Interviewer: The target is an antitoxin SocA-like Panacea domain-containing protein from Cytophagales, possibly a single domain of it, and the design is an 80-residue minibinder.

Target sequence: MYNALTVAQYLVSHSTDSNVEMTSFKVEFITYFAHGWYLAIDGRPLISEKVKAYRHGPVIESVHKLYGKAKSLHSVEIPGIPESIKDSDKEFLDGIMMYYGHLNELEMQALCTDDGTPWFAAYQKSSGSLIIDDPQIKKHYRLLHVSNPEFCDLDDPISLVPVEINKRS

Starting design: PEDDEDEGRRLYRKLALKIFPIIFSQLLRILSKRLERADDEEERERYRRQIKDFKERFDEAFKKVLKALRRASRRRRRRR

How does the design sit?

Designer: Everything said here about structure and binding comes from computational prediction, not measurement. The binder's first helix lays Ile19, Phe20, Ile22 and Ile23 against a patch formed by target Trp37, Tyr99, Tyr100, His102 and Leu144. Its second helix meets target Met98, His102 and Leu103. Binder Lys33 and Arg57 add salt bridges.

Interviewer: What happens when the binder takes K18Y and A61G?

Designer: The variant ranks worse than the start. Tyr18 reaches target Phe151 and Cys152 but gives up the lysine's hydrogen bond to the His145 backbone. Gly61 loses alanine's contact with target His102, and glycine tends to loosen helices. Either mutation could be responsible.

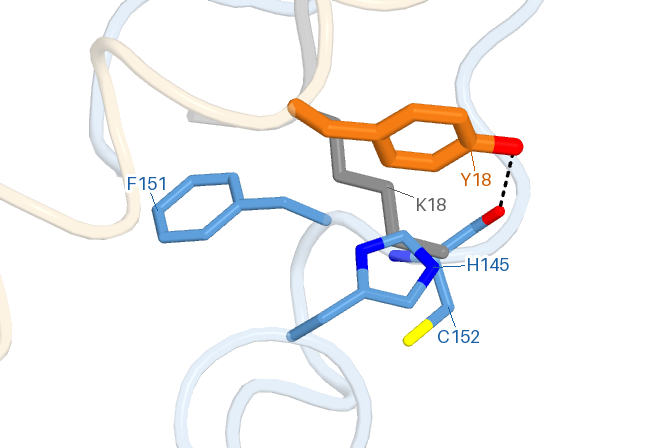
K18Y beside target His145, Phe151 and Cys152, with the old side chain gray, the new one orange and target residues blue. These views use one predicted model apiece and draw its polar contacts as dashes; the text follows the consensus of the predictions, so the two can differ.

Interviewer: And F20L with F54W?

Designer: Predicted affinity is lower. Leu20 keeps target Tyr99 but loses His102, perhaps because it lacks the ring's reach. Trp54 rests on target Leu103 as phenylalanine does, gaining no partner for its bulk.

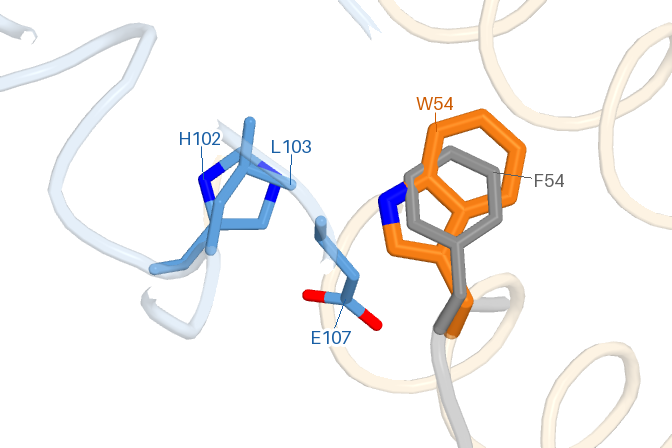
F54W near target His102, Leu103 and Glu107.

Interviewer: What about L15E and L27T?

Designer: Together they are predicted to boost binding, and this becomes the running best. Position 15 leaves target Ile41 and, as glutamate, hydrogen-bonds to His145. The smaller Thr27 keeps target Glu107 but releases Leu111. The pose shifts: binder Tyr12 and Ile19 now cover target Ile41, while binder Ala16 leaves Tyr99. The new polar anchor may explain the gain, though neither mutation is tested alone.

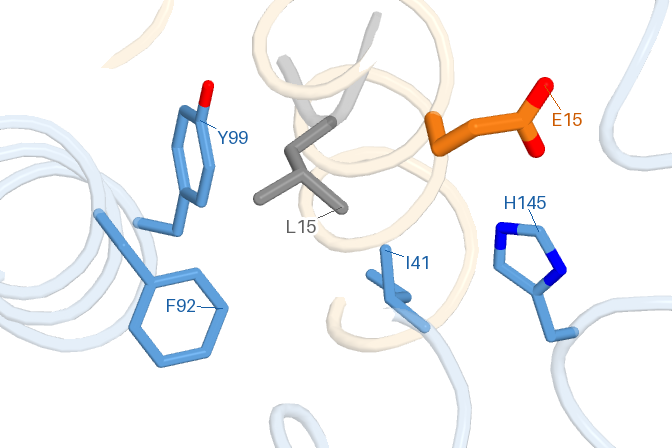
L15E with target Ile41, Phe92, Tyr99 and His145.

Interviewer: On that background, R34W and A68F?

Designer: The ranking is about the same, so neither is kept. Trp34 lies against target Leu106 and Ala110, where arginine only grazes Ala110. Phe68 extends from target Met98 to Asp94 and Gly95. The pose moves, and the extra packing brings no net gain.

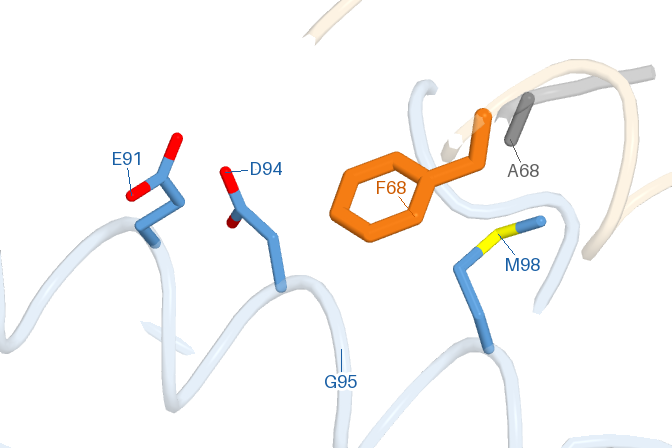
A68F near target Glu91, Asp94, Gly95 and Met98.

Interviewer: How do R10K and L69D fare?

Designer: Predicted affinity is essentially unchanged. Position 10 has no lasting target contact either way. Asp69 drops leucine's contact with target Leu160, and binder Arg13 loses its salt bridge to target Glu91 as the pose shifts. Both contacts seem dispensable here.

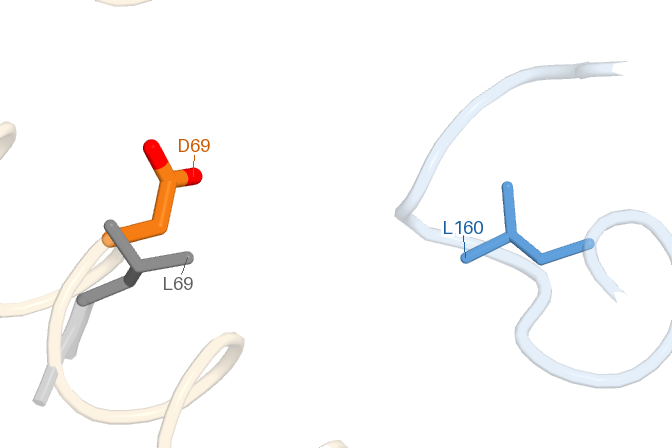
L69D beside target Leu160.

Interviewer: Take I30Q with L66F.

Designer: That pair is expected to hurt. Gln30 gains a hydrogen bond to target Asp114 but loses Leu111. Phe66 loses leucine's contacts with target Pro157 and Leu160, and the pose changes. The hydrogen bond probably cannot repay the lost nonpolar packing.

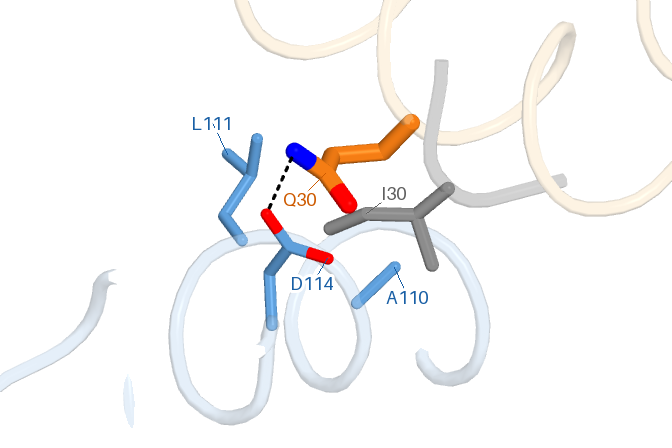
I30Q against target Ala110, Leu111 and Asp114.

Interviewer: What do I22W and F58S do?

Designer: The variant ranks level with the running best. Trp22 leaves target Trp37 and His145, reaches toward Asn148 and Pro149, and hydrogen-bonds to the backbones of Leu144 and Ser147. Ser58 replaces packing against target His102 with a hydrogen bond. In the shifted pose, gains and losses may cancel.

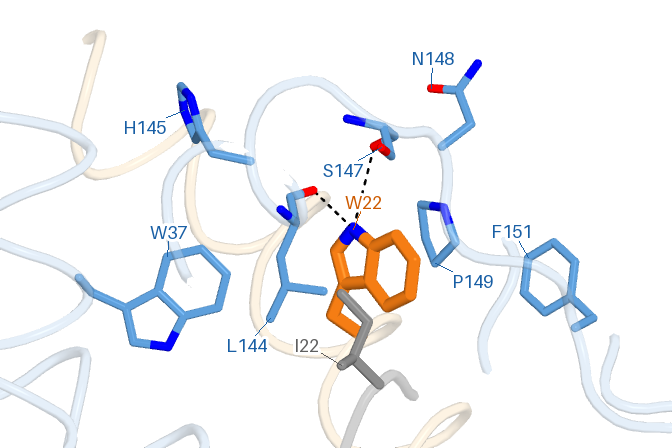
I22W among target Trp37, Leu144, His145, Ser147, Asn148, Pro149 and Phe151.

Interviewer: And F62Q with V65L, on the second helix?

Designer: Predicted affinity is higher, so both mutations join the running best. Gln62 trades phenylalanine's contact with target Pro157 for packing against Ile158 and a hydrogen bond to its backbone. The longer Leu65 keeps target Met98 and Tyr99 and also reaches Ile158, as binder Phe20 and Leu66 now do. Enclosing that nonpolar side chain plausibly helps, but the credit cannot be divided.

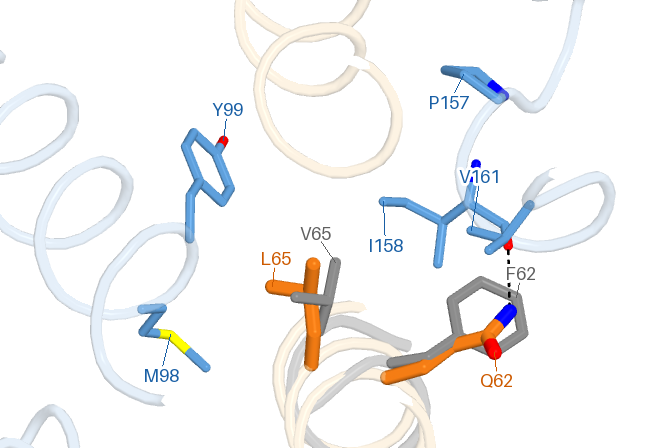
V65L and F62Q with target Met98, Tyr99, Pro157, Ile158 and Val161.

Interviewer: Building on that, S32E and K64N?

Designer: They rank about the same. Neither serine nor glutamate at 32 steadily touches the target. The shorter Asn64 only brushes target Asn19, which lysine lies against, and binder Phe20 slips off target Ile158 without an evident penalty.

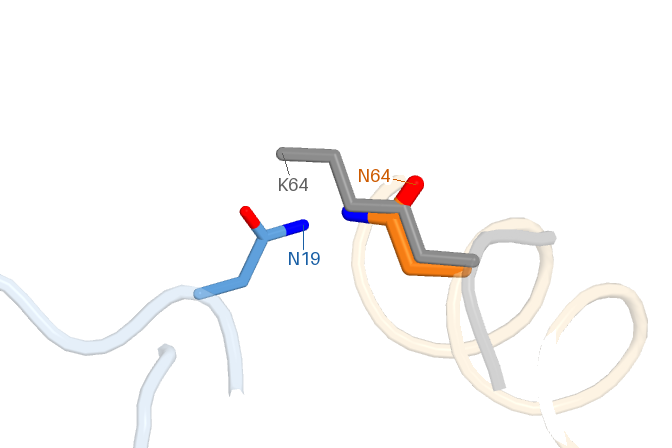
K64N beside target Asn19.

Interviewer: What if S32E comes with P21R?

Designer: This variant is predicted to diminish binding. Arg21 touches target Phe151 as proline does, but the pose shifts. Binder Tyr12 leaves target Ile41 and Asp42, and binder Glu15 loses its backbone hydrogen bond to target His145. With Glu32 still off the interface, arginine is the likelier cause.

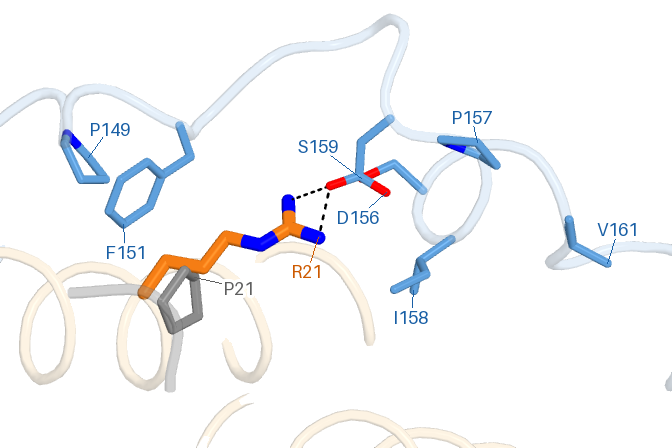
P21R near target Pro149, Phe151, Asp156, Pro157, Ile158, Ser159 and Val161.

Interviewer: And S32E with I23V?

Designer: The ranking hardly moves. Val23, one carbon smaller, loses target Tyr99 but retains Tyr100 and Leu103, while binder Thr27 picks up Leu103. Glu32 again has no steady partner. A branched nonpolar residue at 23 seems sufficient.

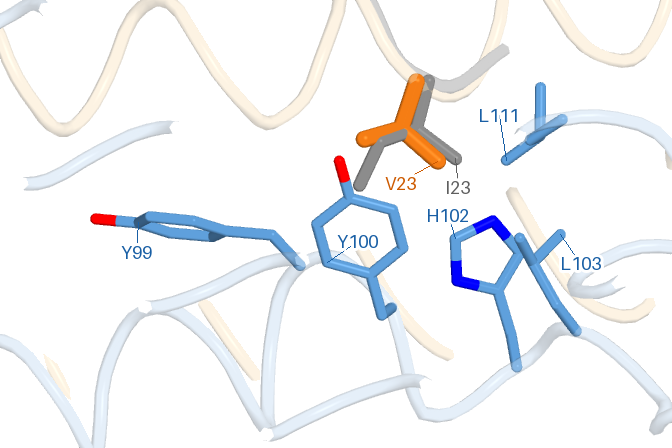
I23V with target Tyr99, Tyr100, His102, Leu103 and Leu111.

Interviewer: How about L17K and P21R?

Designer: The variant ranks lower. Lys17 loses leucine's contact with target Tyr99, and Arg21 merely skims Phe151 and its neighbors. Binder Tyr12 and Glu15 suffer the same losses as in the other Arg21 variant, suggesting that compact proline suits this pose better than a long, charged side chain.

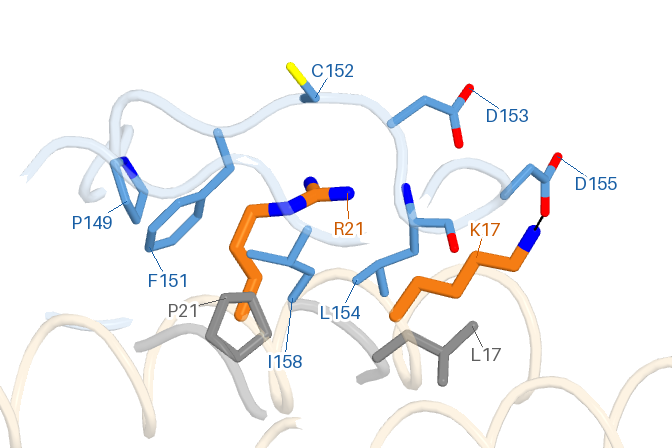
P21R and L17K near target Pro149, Phe151, Cys152, Asp153, Leu154, Asp155 and Ile158.

Interviewer: What comes of F58Y and K64N?

Designer: No appreciable change in predicted affinity. Tyr58 keeps an aromatic ring against target His102 but loses Val161. Asn64 is only in glancing contact with target Asn19 and Met98.

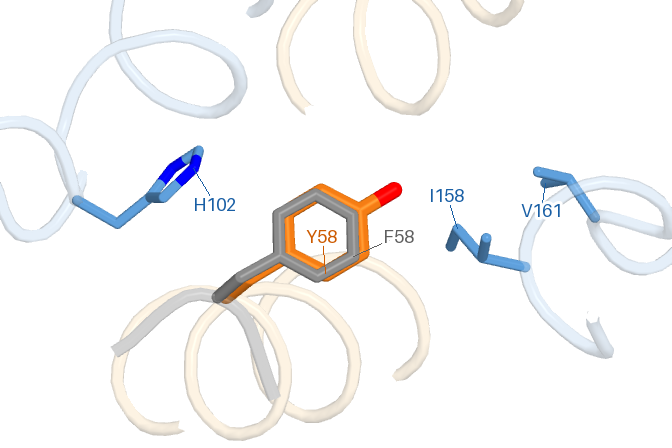
F58Y with target His102, Ile158 and Val161.

Interviewer: And D59R with A68Y?

Designer: They are expected neither to help nor to hurt. Reversing the charge at 59 turns no steady contact into a faint one with target Ile165. Tyr68 meets target Met98, which alanine already reaches.

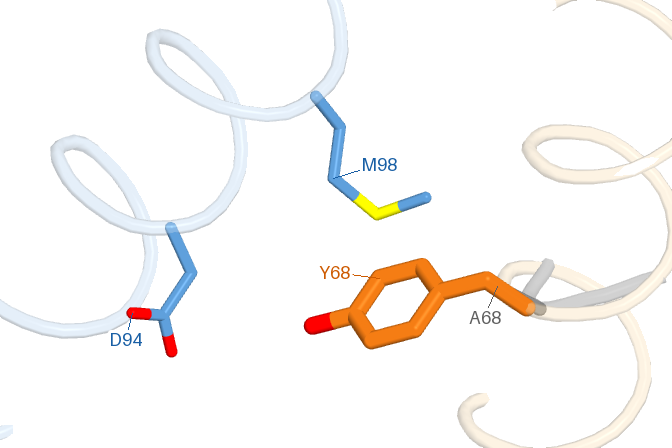
A68Y beside target Asp94 and Met98.

Interviewer: What about F20I and K64E?

Designer: Predicted affinity is far lower. Ile20 keeps target Tyr99 but loses His102 and Ile158, and Glu64 leaves target Asn19. The pose shifts, pulling binder Tyr12 off target Ile41, Asp42 and Phe92. Isoleucine probably cannot span the space the ring fills, though the charge reversal may contribute.

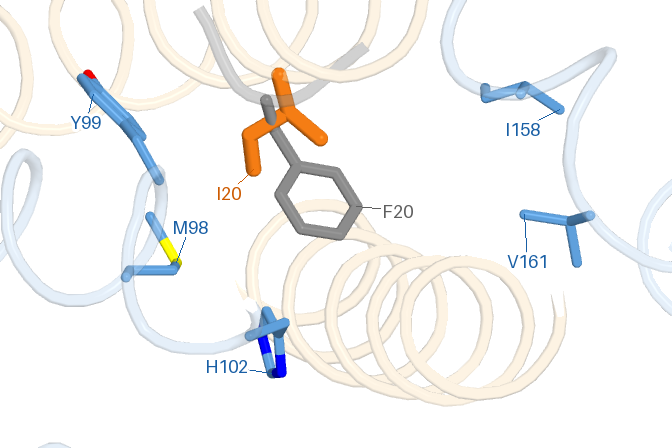
F20I among target Met98, Tyr99, His102, Ile158 and Val161.

Interviewer: And F20Q with K64R?

Designer: This ranks worse too. Arg64 preserves the charge and the contact with target Asn19, whereas Gln20 loses target His102 and Ile158. All the replacements of binder Phe20 lose target His102, which points to the ring's importance, although each comes with another mutation.

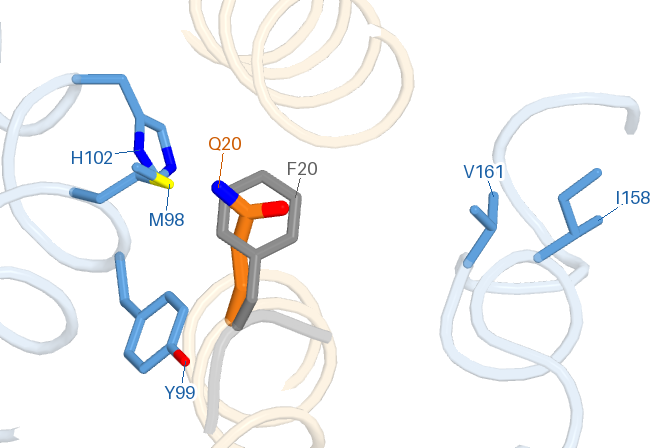
F20Q among target Met98, Tyr99, His102, Ile158 and Val161.

Interviewer: Do S32E and A68Y change anything together?

Designer: The ranking stays roughly even. Glu32 remains off the interface, Tyr68 finds only target Met98, and binder Leu66 loses target Ile158. Extra bulk at 68 again offers no visible advantage.

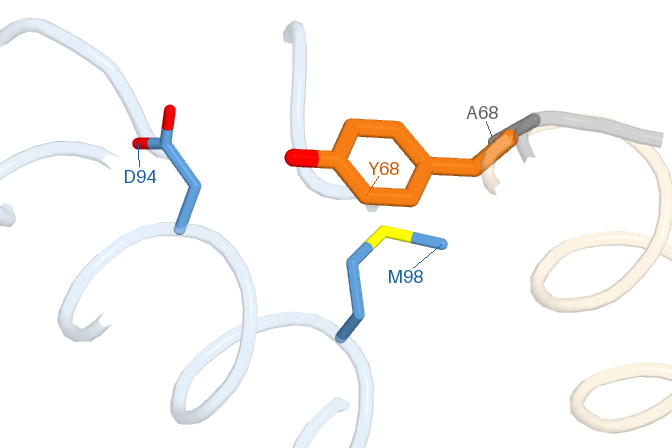
A68Y with target Asp94 and Met98.

Interviewer: And K14A with I23V?

Designer: Predicted affinity is about the same. Ala14 gives up lysine's salt bridge to target Asp155 and only grazes Val161 and Pro162, so that bridge appears to contribute little. Val23 again holds target Tyr100 and Leu103 without Tyr99.

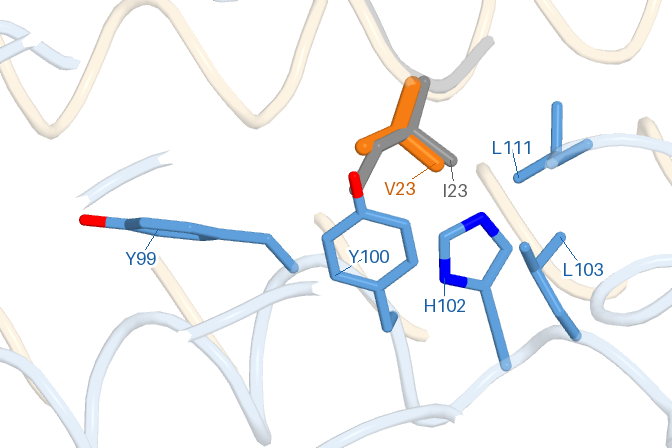
I23V near target Tyr99, Tyr100, His102, Leu103 and Leu111.

Interviewer: Which design comes out best overall?

Designer: The one carrying L15E, L27T, F62Q and V65L. It ranks far better than the start, and its interface is predicted with confidence.

Final design: PEDDEDEGRRLYRKEALKIFPIIFSQTLRILSKRLERADDEEERERYRRQIKDFKERFDEAQKKLLKALRRASRRRRRRR

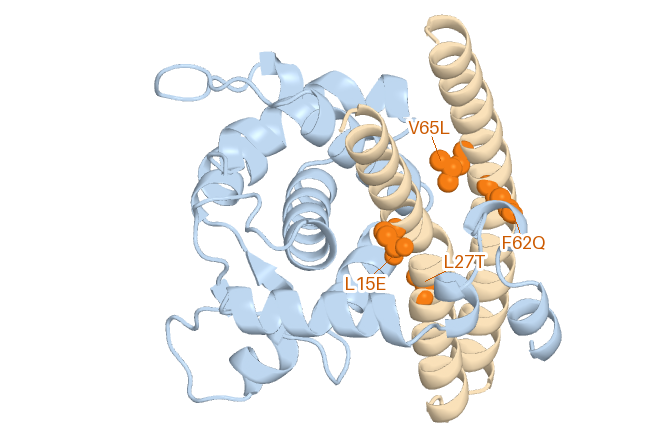
The whole final complex, with the target pale blue, the binder pale orange and side chains that differ from the start as orange spheres.

Interviewer: So what does this target want from a binder?

Designer: The predictions favor a nonpolar core, with binder Phe20 spanning target Tyr99, His102 and Ile158, flanked by binder Ile19, Ile22 and isoleucine or valine at 23. They favor glutamate at 15 hydrogen-bonding to target His145, paired with a small threonine at 27. On the second helix, they favor glutamine at 62 for the backbone of target Ile158, paired with leucine at 65 for its side chain.

Since mutations come in pairs, the cautions are inferences. Avoid removing the ring at 20 or putting arginine at 21, and be wary of trading away nonpolar packing at 17, 30, 61 or 66. Added bulk at 34 or 68 and charge changes at 32 or 59 bring no predicted gain.